Engineer: How does a nanobody grip a site where hydrophobic strand residues lie among acidic and basic side chains and glycine-containing loops? The target is a sensory transduction regulator from Ekhidna.

The target sequence is: MNYRKFSQNFAKEIGGEFREYDDTQSVIIVPLKDGRFQTVTGHIVEHSGYKREVVHLKSKVCKLTYDIPYLDCLEASKEYPYTKFIVEDGFLKVEAINFLVNLKDKMVKEMILEIAQHADDWELKITGKDIH

The starting nanobody is: QWQLVESGGGLVQAGGSLRLSCTASGFDFDDAFFGWYRQTAGNEREWVAFIATEGRTKYADSVKGRFTISRDNAKNTVYLQMNSLKPEDTAVYYCAALEYRTGEKSWGQGTPVTVSS

Predicted structure:
């Protein structure tokens, strides 16, 4: 699939927004319930072990300066078909990865929506005092 | 760190108009998605409108046709033009921003609007 063209079209389909920063990095703004929004960053890189292109879908949850319930995160991950938690660059994030050649449109749509929803849900759960 | 400052709130009679402003600083305004929200005492915050970097807008059904969101990138400012105001539009209005590249979210401190009947 052409991930860039797919992402641009999908953002329009869901009433979101799309922005590209270079040939390998793009962002989708995903609209959620109650007027909430979440970014999903897409990054295409070659996996060093398999020597194949992968798409890394990531979304920021919160800074690691918060008290993170890591055990709860791990337990919740058992129910997520695509999503896993990571720590990266001082942030708790959620990520989904797949080989670019294996991606189908329906799968990528599900991955983007799942990641956006879980990132927003866990941000609210962990940091909820800053919204109100 | 981002800063969002709302202004333009006040008291207005039903049927009147008011224009809210949200001035942003400390981030790339052109790489940001903006929204207006409102909240009454004891209630959850309600989404009102958003405007994307490409200029696309969307409105809540309760304000569609009466409110207009716009942005002036040269002034780093987002506006909410509120026409045909009703008493139920009385709330504290908040500006919010989401930066694309960083995913950072920010809120203003709010500006109160009172619509008298």
């Amino acid at each position: 699939m052409n991930y860039r063209k797919f992402s641009q079209n999908f953002a329009k389909e869901i009433g979101g927004e799309f922005r590209e920063y270079d040939d390998t990095q793009s962002v989708i703004i995903v609209p959620l319930k109650d007027g909430r929004f979440q970014t999903v960053t897409g990054h295409i890189v070659e996996h060093s072990g398999y020597k194949r292109e992968v798409v890394h879908l990531k979304s920021k949850v919160c800074k690691l300066t918060y008290d993170i319930p890591y055990l709860d995160c791990l337990e919740a991950s058992k129910e997520y078909p695509y999503t896993k938690f990571i720590v990266e660059d001082g942030f708790l994030k959620v990520e989904a990865i797949n080989f670019l050649v294996n991606l189908k449109d329906k799968m990528v749509k599900e991955m983007i929506l799942e990641i956006a929803q879980h990132a927003d849900d866990w941000e609210l759960k962990i940091t909820g005092k800053d919204i109100h | 760190q981002w800063q969002l400052v709302e202004s333009g709130g006040g008291l207005v009679q039903a049927g009147g108009s008011l224009r809210l402003s949200c001035t942003a600083s400390g981030f790339d305004f052109d790489d940001a998605f903006f929204g207006w929200y409102r909240q009454t005492a004891g209630n959850e915050r309600e989404w009102v409108a958003f405007i994307a970097t490409e200029g696309r807008t969307k409105y809540a059904d309760s304000v569609k046709g009466r409110f207009t969101i716009s942005r002036d990138n040269a002034k780093n400012t987002v506006y909410l033009q509120m026409n045909s105001l009703k008493p139920e539009d009385t709330a504290v209005y908040y500006c919010a921003a989401l930066e694309y590249r960083t995913g950072e979210k920010s809120w203003g401190q709010g500006t109160p609007v009172t619509v008298s009947s």

Analyst: The structures and outcomes here come from a structural model, so they are plausible predictions that no measurement has confirmed. Numbering is sequential along each chain, not an antibody scheme. All mutations are in the binder, and each round is compared with the current lead.

Engineer: What does K105S in CDR3 do?

Analyst: Predicted affinity decreases sharply. The lysine forms salt bridges with the target's helical residues D120 and E123, and hydrogen bonds with its Q38 and F37 backbone. With serine, the binder has no reliable placement, probably because a short, neutral side chain cannot sustain that network.

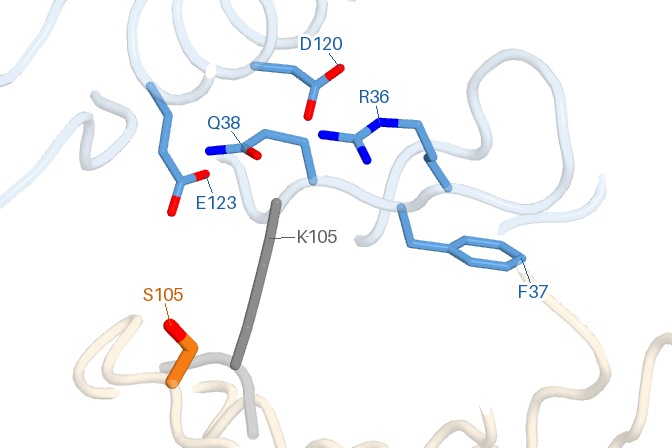
K105S is shown near target F37, Q38, D120 and E123, with the old side chain gray, the new one orange and the target's residues blue. Throughout, dashed lines are the polar contacts of just the one model drawn; the discussion ignores those that don't recur across predictions.

Engineer: And A52H in CDR2 with K105Y?

Analyst: The predicted effect is strongly negative. Binder A52 originally rests against target E17, but the mutant's position is too uncertain to assign contacts. Losing the lysine's charge is a likely cause, though the histidine may contribute.

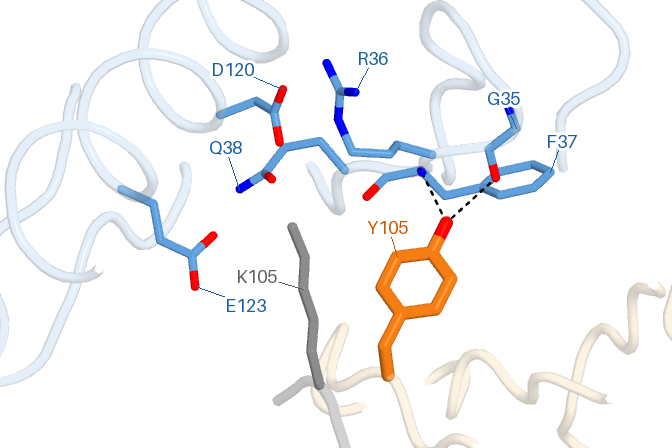
K105Y is shown with target F37, Q38, D120 and E123.

Engineer: What about F33I in CDR1 with L98I in CDR3?

Analyst: Predicted affinity is essentially unchanged, so neither is kept. Binder residue 33 retains target I29 but loses F37, while residue 98 retains target F37 but loses I29 and T39. A new hydrogen bond from binder K58 to the target's G15 backbone may offset the thinner packing.

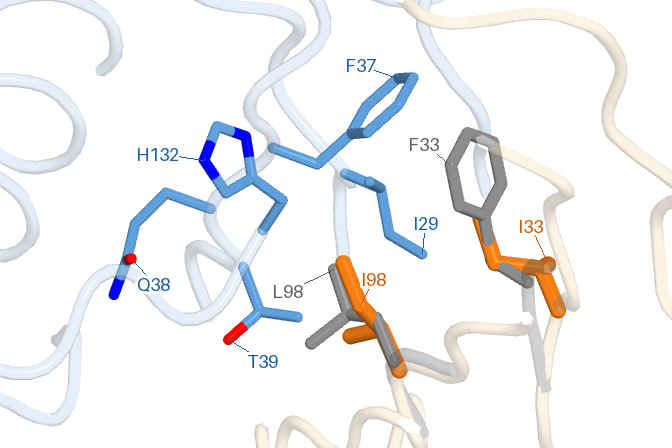
F33I and L98I appear beside target I29, F37 and T39.

Engineer: How do E104Y and K105S fare together in CDR3?

Analyst: They are expected to hurt badly. Binder E104 only grazes target K60, so it has little to lose, but the lysine's bonding partners are again left without it and no dependable pose emerges. Tyrosine does not rescue the serine mutation.

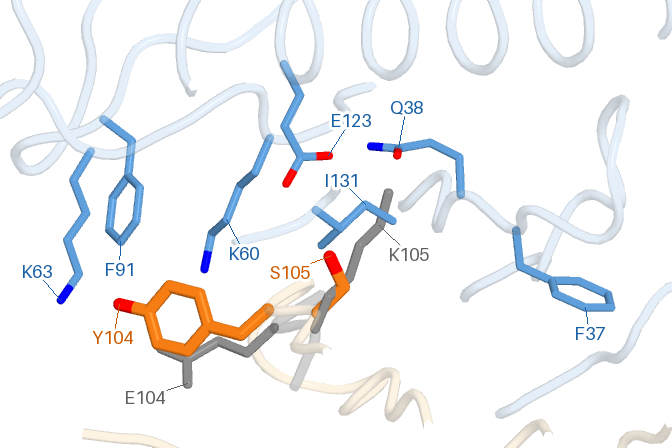
E104Y and K105S appear with target F37, Q38, K60 and E123.

Engineer: What follows from T53D in CDR2 and R101Y in CDR3?

Analyst: Predicted affinity decreases. In the current lead, binder T53 hydrogen bonds to and lies against target R19, while binder R101 leans on target Y21 and bonds to it through its own backbone. Aspartate might seem a natural partner for arginine, but the mutant cannot be placed with confidence, leaving the cause unresolved.

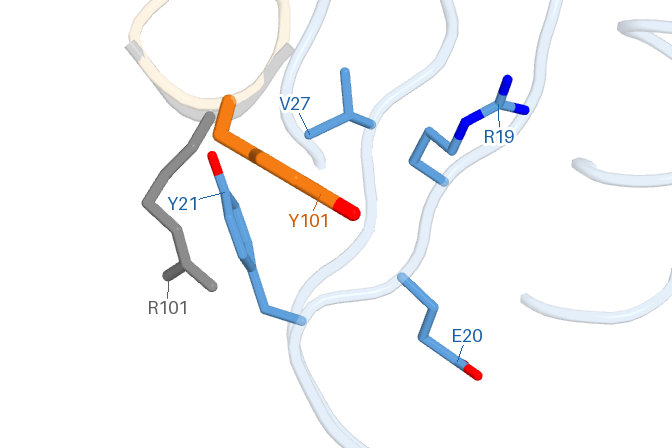
R101Y is shown near target R19, E20, Y21 and V27.

Engineer: What happens with F33L in CDR1 and Y100A in CDR3?

Analyst: The predicted effect is positive, and this becomes the current lead. Both smaller side chains still touch target I29, although residue 33 gives up target F37 and residue 100 gives up target E17, R19 and V27. Elsewhere, some packing is lost, but binder W47 reaches target D34, binder T53 meets target E17, and binder R56 bonds to the target's G15 backbone. Less bulk may let the surrounding residues settle better, though neither mutation can be credited alone.

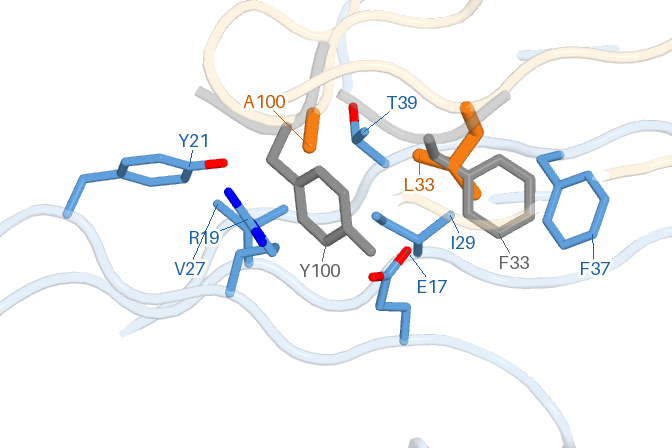
F33L and Y100A appear with target E17, R19, V27, I29 and F37.

Engineer: How about F50Y in CDR2 with K105F?

Analyst: That pair is expected to hurt. Binder Y50 stays against target F37 and adds a hydrogen bond to the target's G15 backbone. Binder F105, however, makes no lasting contact. Losing the lysine's salt bridges and hydrogen bonds probably outweighs that gain, even though it also removes a positive charge near target R36.

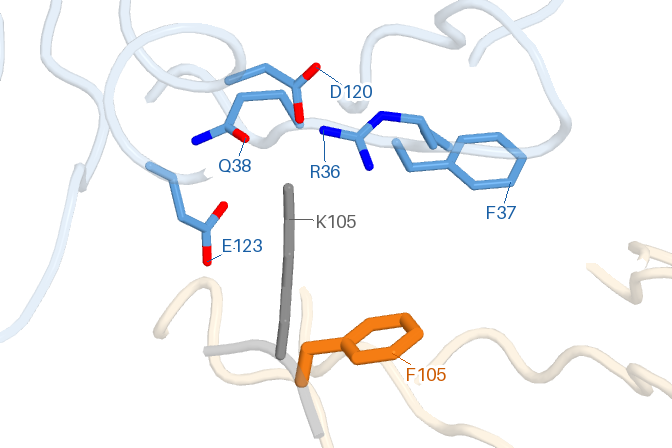
K105F is shown with target R36, F37, Q38, D120 and E123.

Engineer: And G103Q with K105D, both in CDR3?

Analyst: Predicted affinity decreases. Where glycine hardly reaches target T39, glutamine hydrogen bonds to target T39 and the K60 backbone, and packs against both residues and T41. But aspartate puts a negative charge beside target E123, replacing attraction with likely repulsion. The binder also shifts, and its framework Y37 loses a hydrogen bond to the target's G35 backbone. Whether glutamine alone would help remains open.

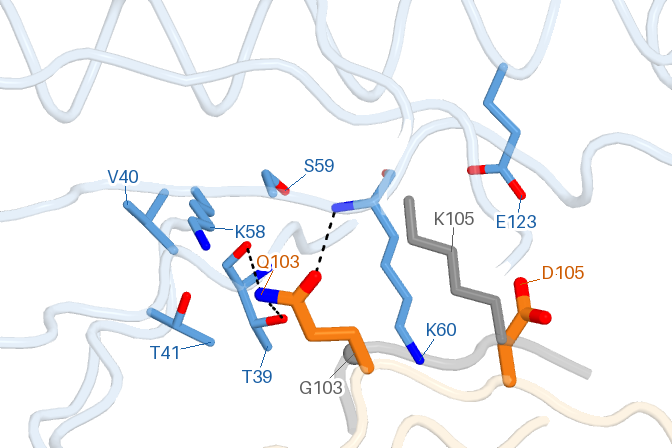
G103Q and K105D appear near target T39, T41, K60 and E123.

Engineer: What does A52Y in CDR2 do alone?

Analyst: Predicted affinity increases, and the mutation joins the current lead. Alanine by now only brushes target E17. Tyrosine lies against target G16, E17 and F37 and hydrogen bonds to the G15 backbone. Glycines leave their backbone accessible, which plausibly suits a flat ring with a hydroxyl. That seems worth the lost contacts of binder W47 with target D34 and binder R56 with target G15.

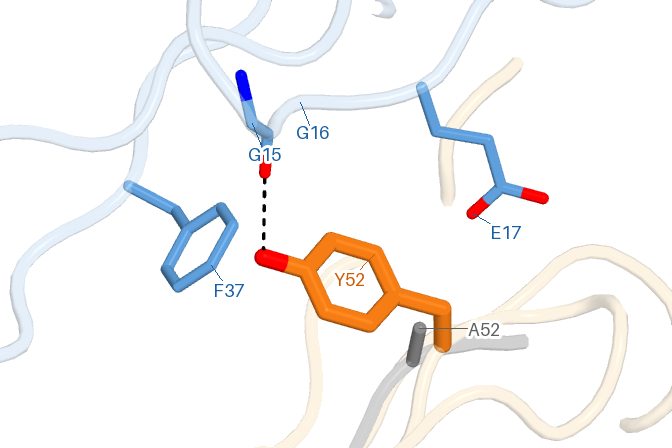
A52Y is shown beside target G15, G16, E17 and F37.

Engineer: What about R56M in CDR2 with A100I in CDR3?

Analyst: The predicted effect is negative, and large. Methionine loses the arginine's hydrogen bond to the target's G16 backbone and finds no stable replacement. Isoleucine touches target R19 and V27 as well as I29, recovering some of the original tyrosine's contacts. The missing bond, the renewed bulk or both could be responsible.

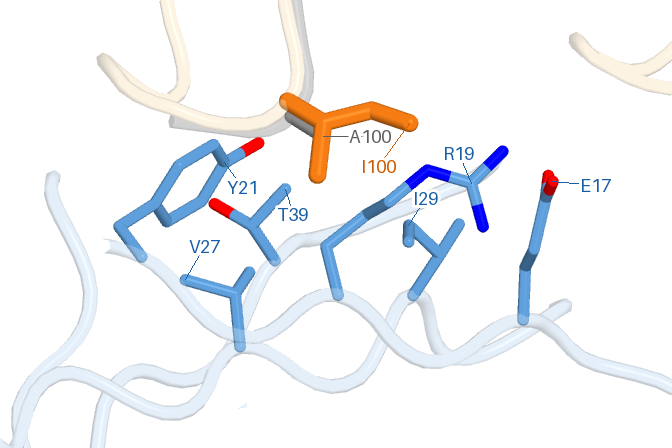
A100I appears with target R19, V27 and I29.

Engineer: Does D30S in CDR1 change anything?

Analyst: The predicted effect is neutral, and the current lead stays. Either residue only skims target R19, suggesting that this position is peripheral. Binder framework R45 gains a contact with target I131, without evident benefit.

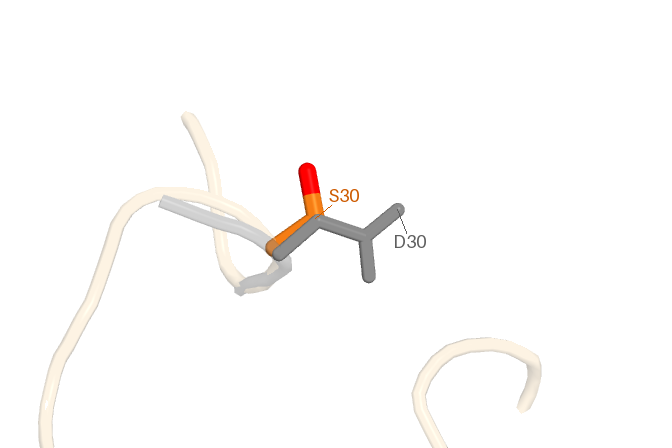
D30S is shown with no target residue close enough to be drawn.

Engineer: How does the round with E54D in CDR2 and L98Y in CDR3 go?

Analyst: Those mutations are expected to hurt. Binder residue 54 loses its backbone hydrogen bond to target E17 while keeping a like charge nearby. At binder 98, tyrosine retains target F37 but drops T39. Either loss could matter, and renewed packing of binder W47 against target D34 apparently does not compensate.

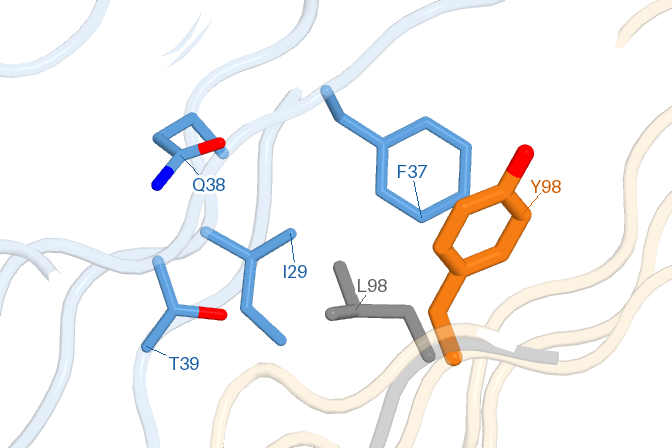
L98Y appears near target I29, F37, Q38 and T39.

Engineer: And Y52K in CDR2?

Analyst: Predicted affinity decreases. Lysine keeps the hydrogen bond to the target's G15 backbone and touches its E17, but forms no salt bridge there. Packing against target G16 and F37 disappears, as does the bond from binder R56 to target G16. The ring's broad surface seems more useful here than a complementary charge.

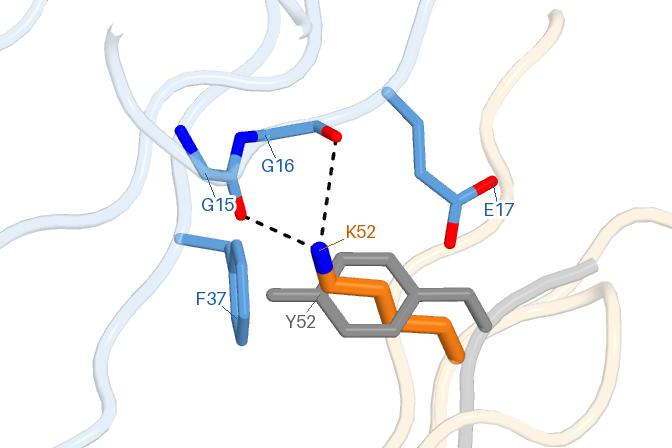
Y52K is shown with target G15, G16, E17 and F37.

Engineer: What comes of F34M in CDR1 with E104D in CDR3?

Analyst: They are expected to help, and both enter the current lead. Binder E104 has no persistent contact, whereas the shorter aspartate forms a salt bridge with target K60, perhaps because it positions the same charge better. Binder W47 and E54 also gain packing against target D34 and E17, respectively. Binder residue 34 has no regular contact before or after, but an indirect contribution cannot be excluded.

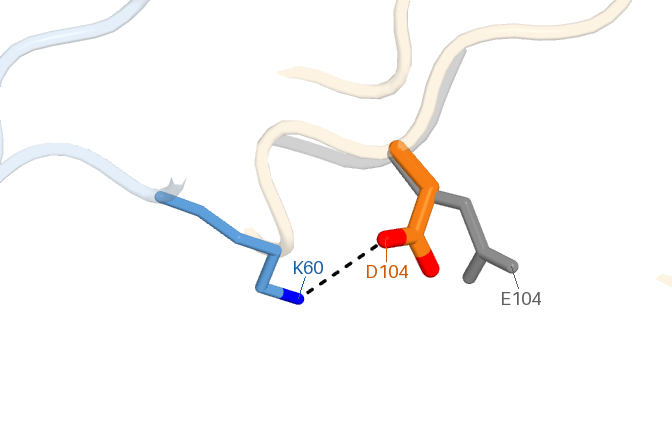
E104D appears beside target K60.

Engineer: What about D31E in CDR1 with K105Q?

Analyst: Predicted affinity decreases steeply. Binder E31 preserves the salt bridge to target R19 and the hydrogen bond to target Y21, but no longer packs against that ring. Glutamine merely grazes target F37, reproducing none of the lysine's bonds. That is probably the larger loss, suggesting that length and polarity cannot replace the charge.

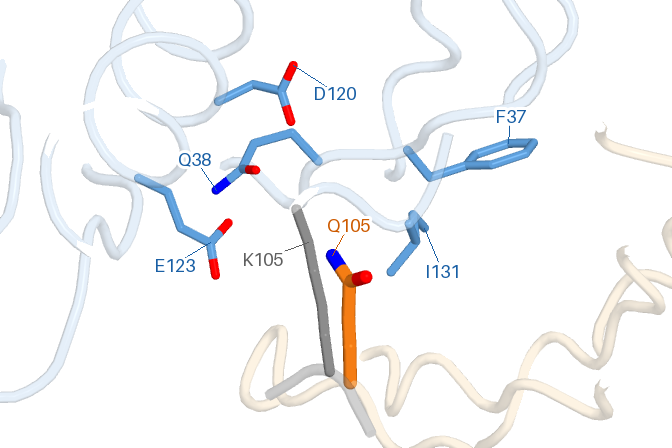
K105Q is shown with target F37, Q38, D120 and E123.

Engineer: And D31E with F50W in CDR2?

Analyst: The predicted effect is strongly negative. This time binder E31 keeps all of the aspartate's contacts. Tryptophan stays against target F37 and trades packing on target G35 for a hydrogen bond to its backbone. Farther away, binder A100 loses target I29, and binder R101 loses its backbone bond to target Y21. The larger side chains may displace CDR3, but their effects cannot be separated.

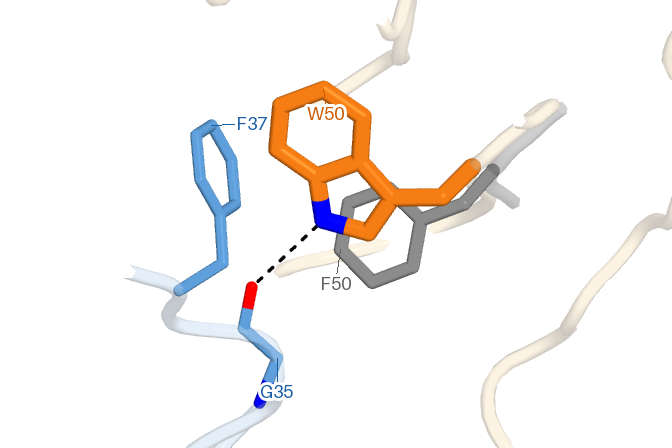
F50W appears with target G35 and F37.

Engineer: Which design comes out best overall?

Analyst: The one carrying F33L, F34M, A52Y, Y100A and E104D. Its predicted affinity is far above that of the start, and its interface is modelled with confidence.

Its sequence is: QWQLVESGGGLVQAGGSLRLSCTASGFDFDDALMGWYRQTAGNEREWVAFIYTEGRTKYADSVKGRFTISRDNAKNTVYLQMNSLKPEDTAVYYCAALEARTGDKSWGQGTPVTVSS

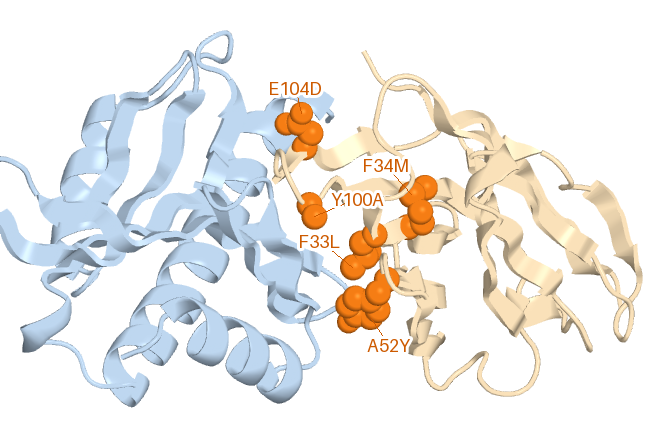
The whole final complex shows the target in pale blue and the binder in pale orange, with side chains that differ from the start as orange spheres.

Engineer: So what does this target want from a binder?

Analyst: The predictions most clearly favor lysine at binder 105, facing target D120 and E123, and tyrosine at binder 52, covering the target's G15 to E17 stretch and F37. Single mutations support both.

With less direct evidence, they favor aspartates at binder 31 and 104 for target R19 and K60, and hydrogen bonds from binder T53, E54 and R56 to the target's G15 to R19 region. Binder L33, F50, L98 and A100 cover the hydrophobic patch around target I29 and F37. Framework Y37 and W47 meet the target's G35 loop, while the backbones of binder R101 and T102 bond to target Y21 and K60.

The predictions argue against replacing binder K105 or trading the ring at 52 for lysine. Paired mutations also suggest caution about removing binder R56 or adding bulk at 31, 50, 98 and 100, even when the larger residue offers new contacts.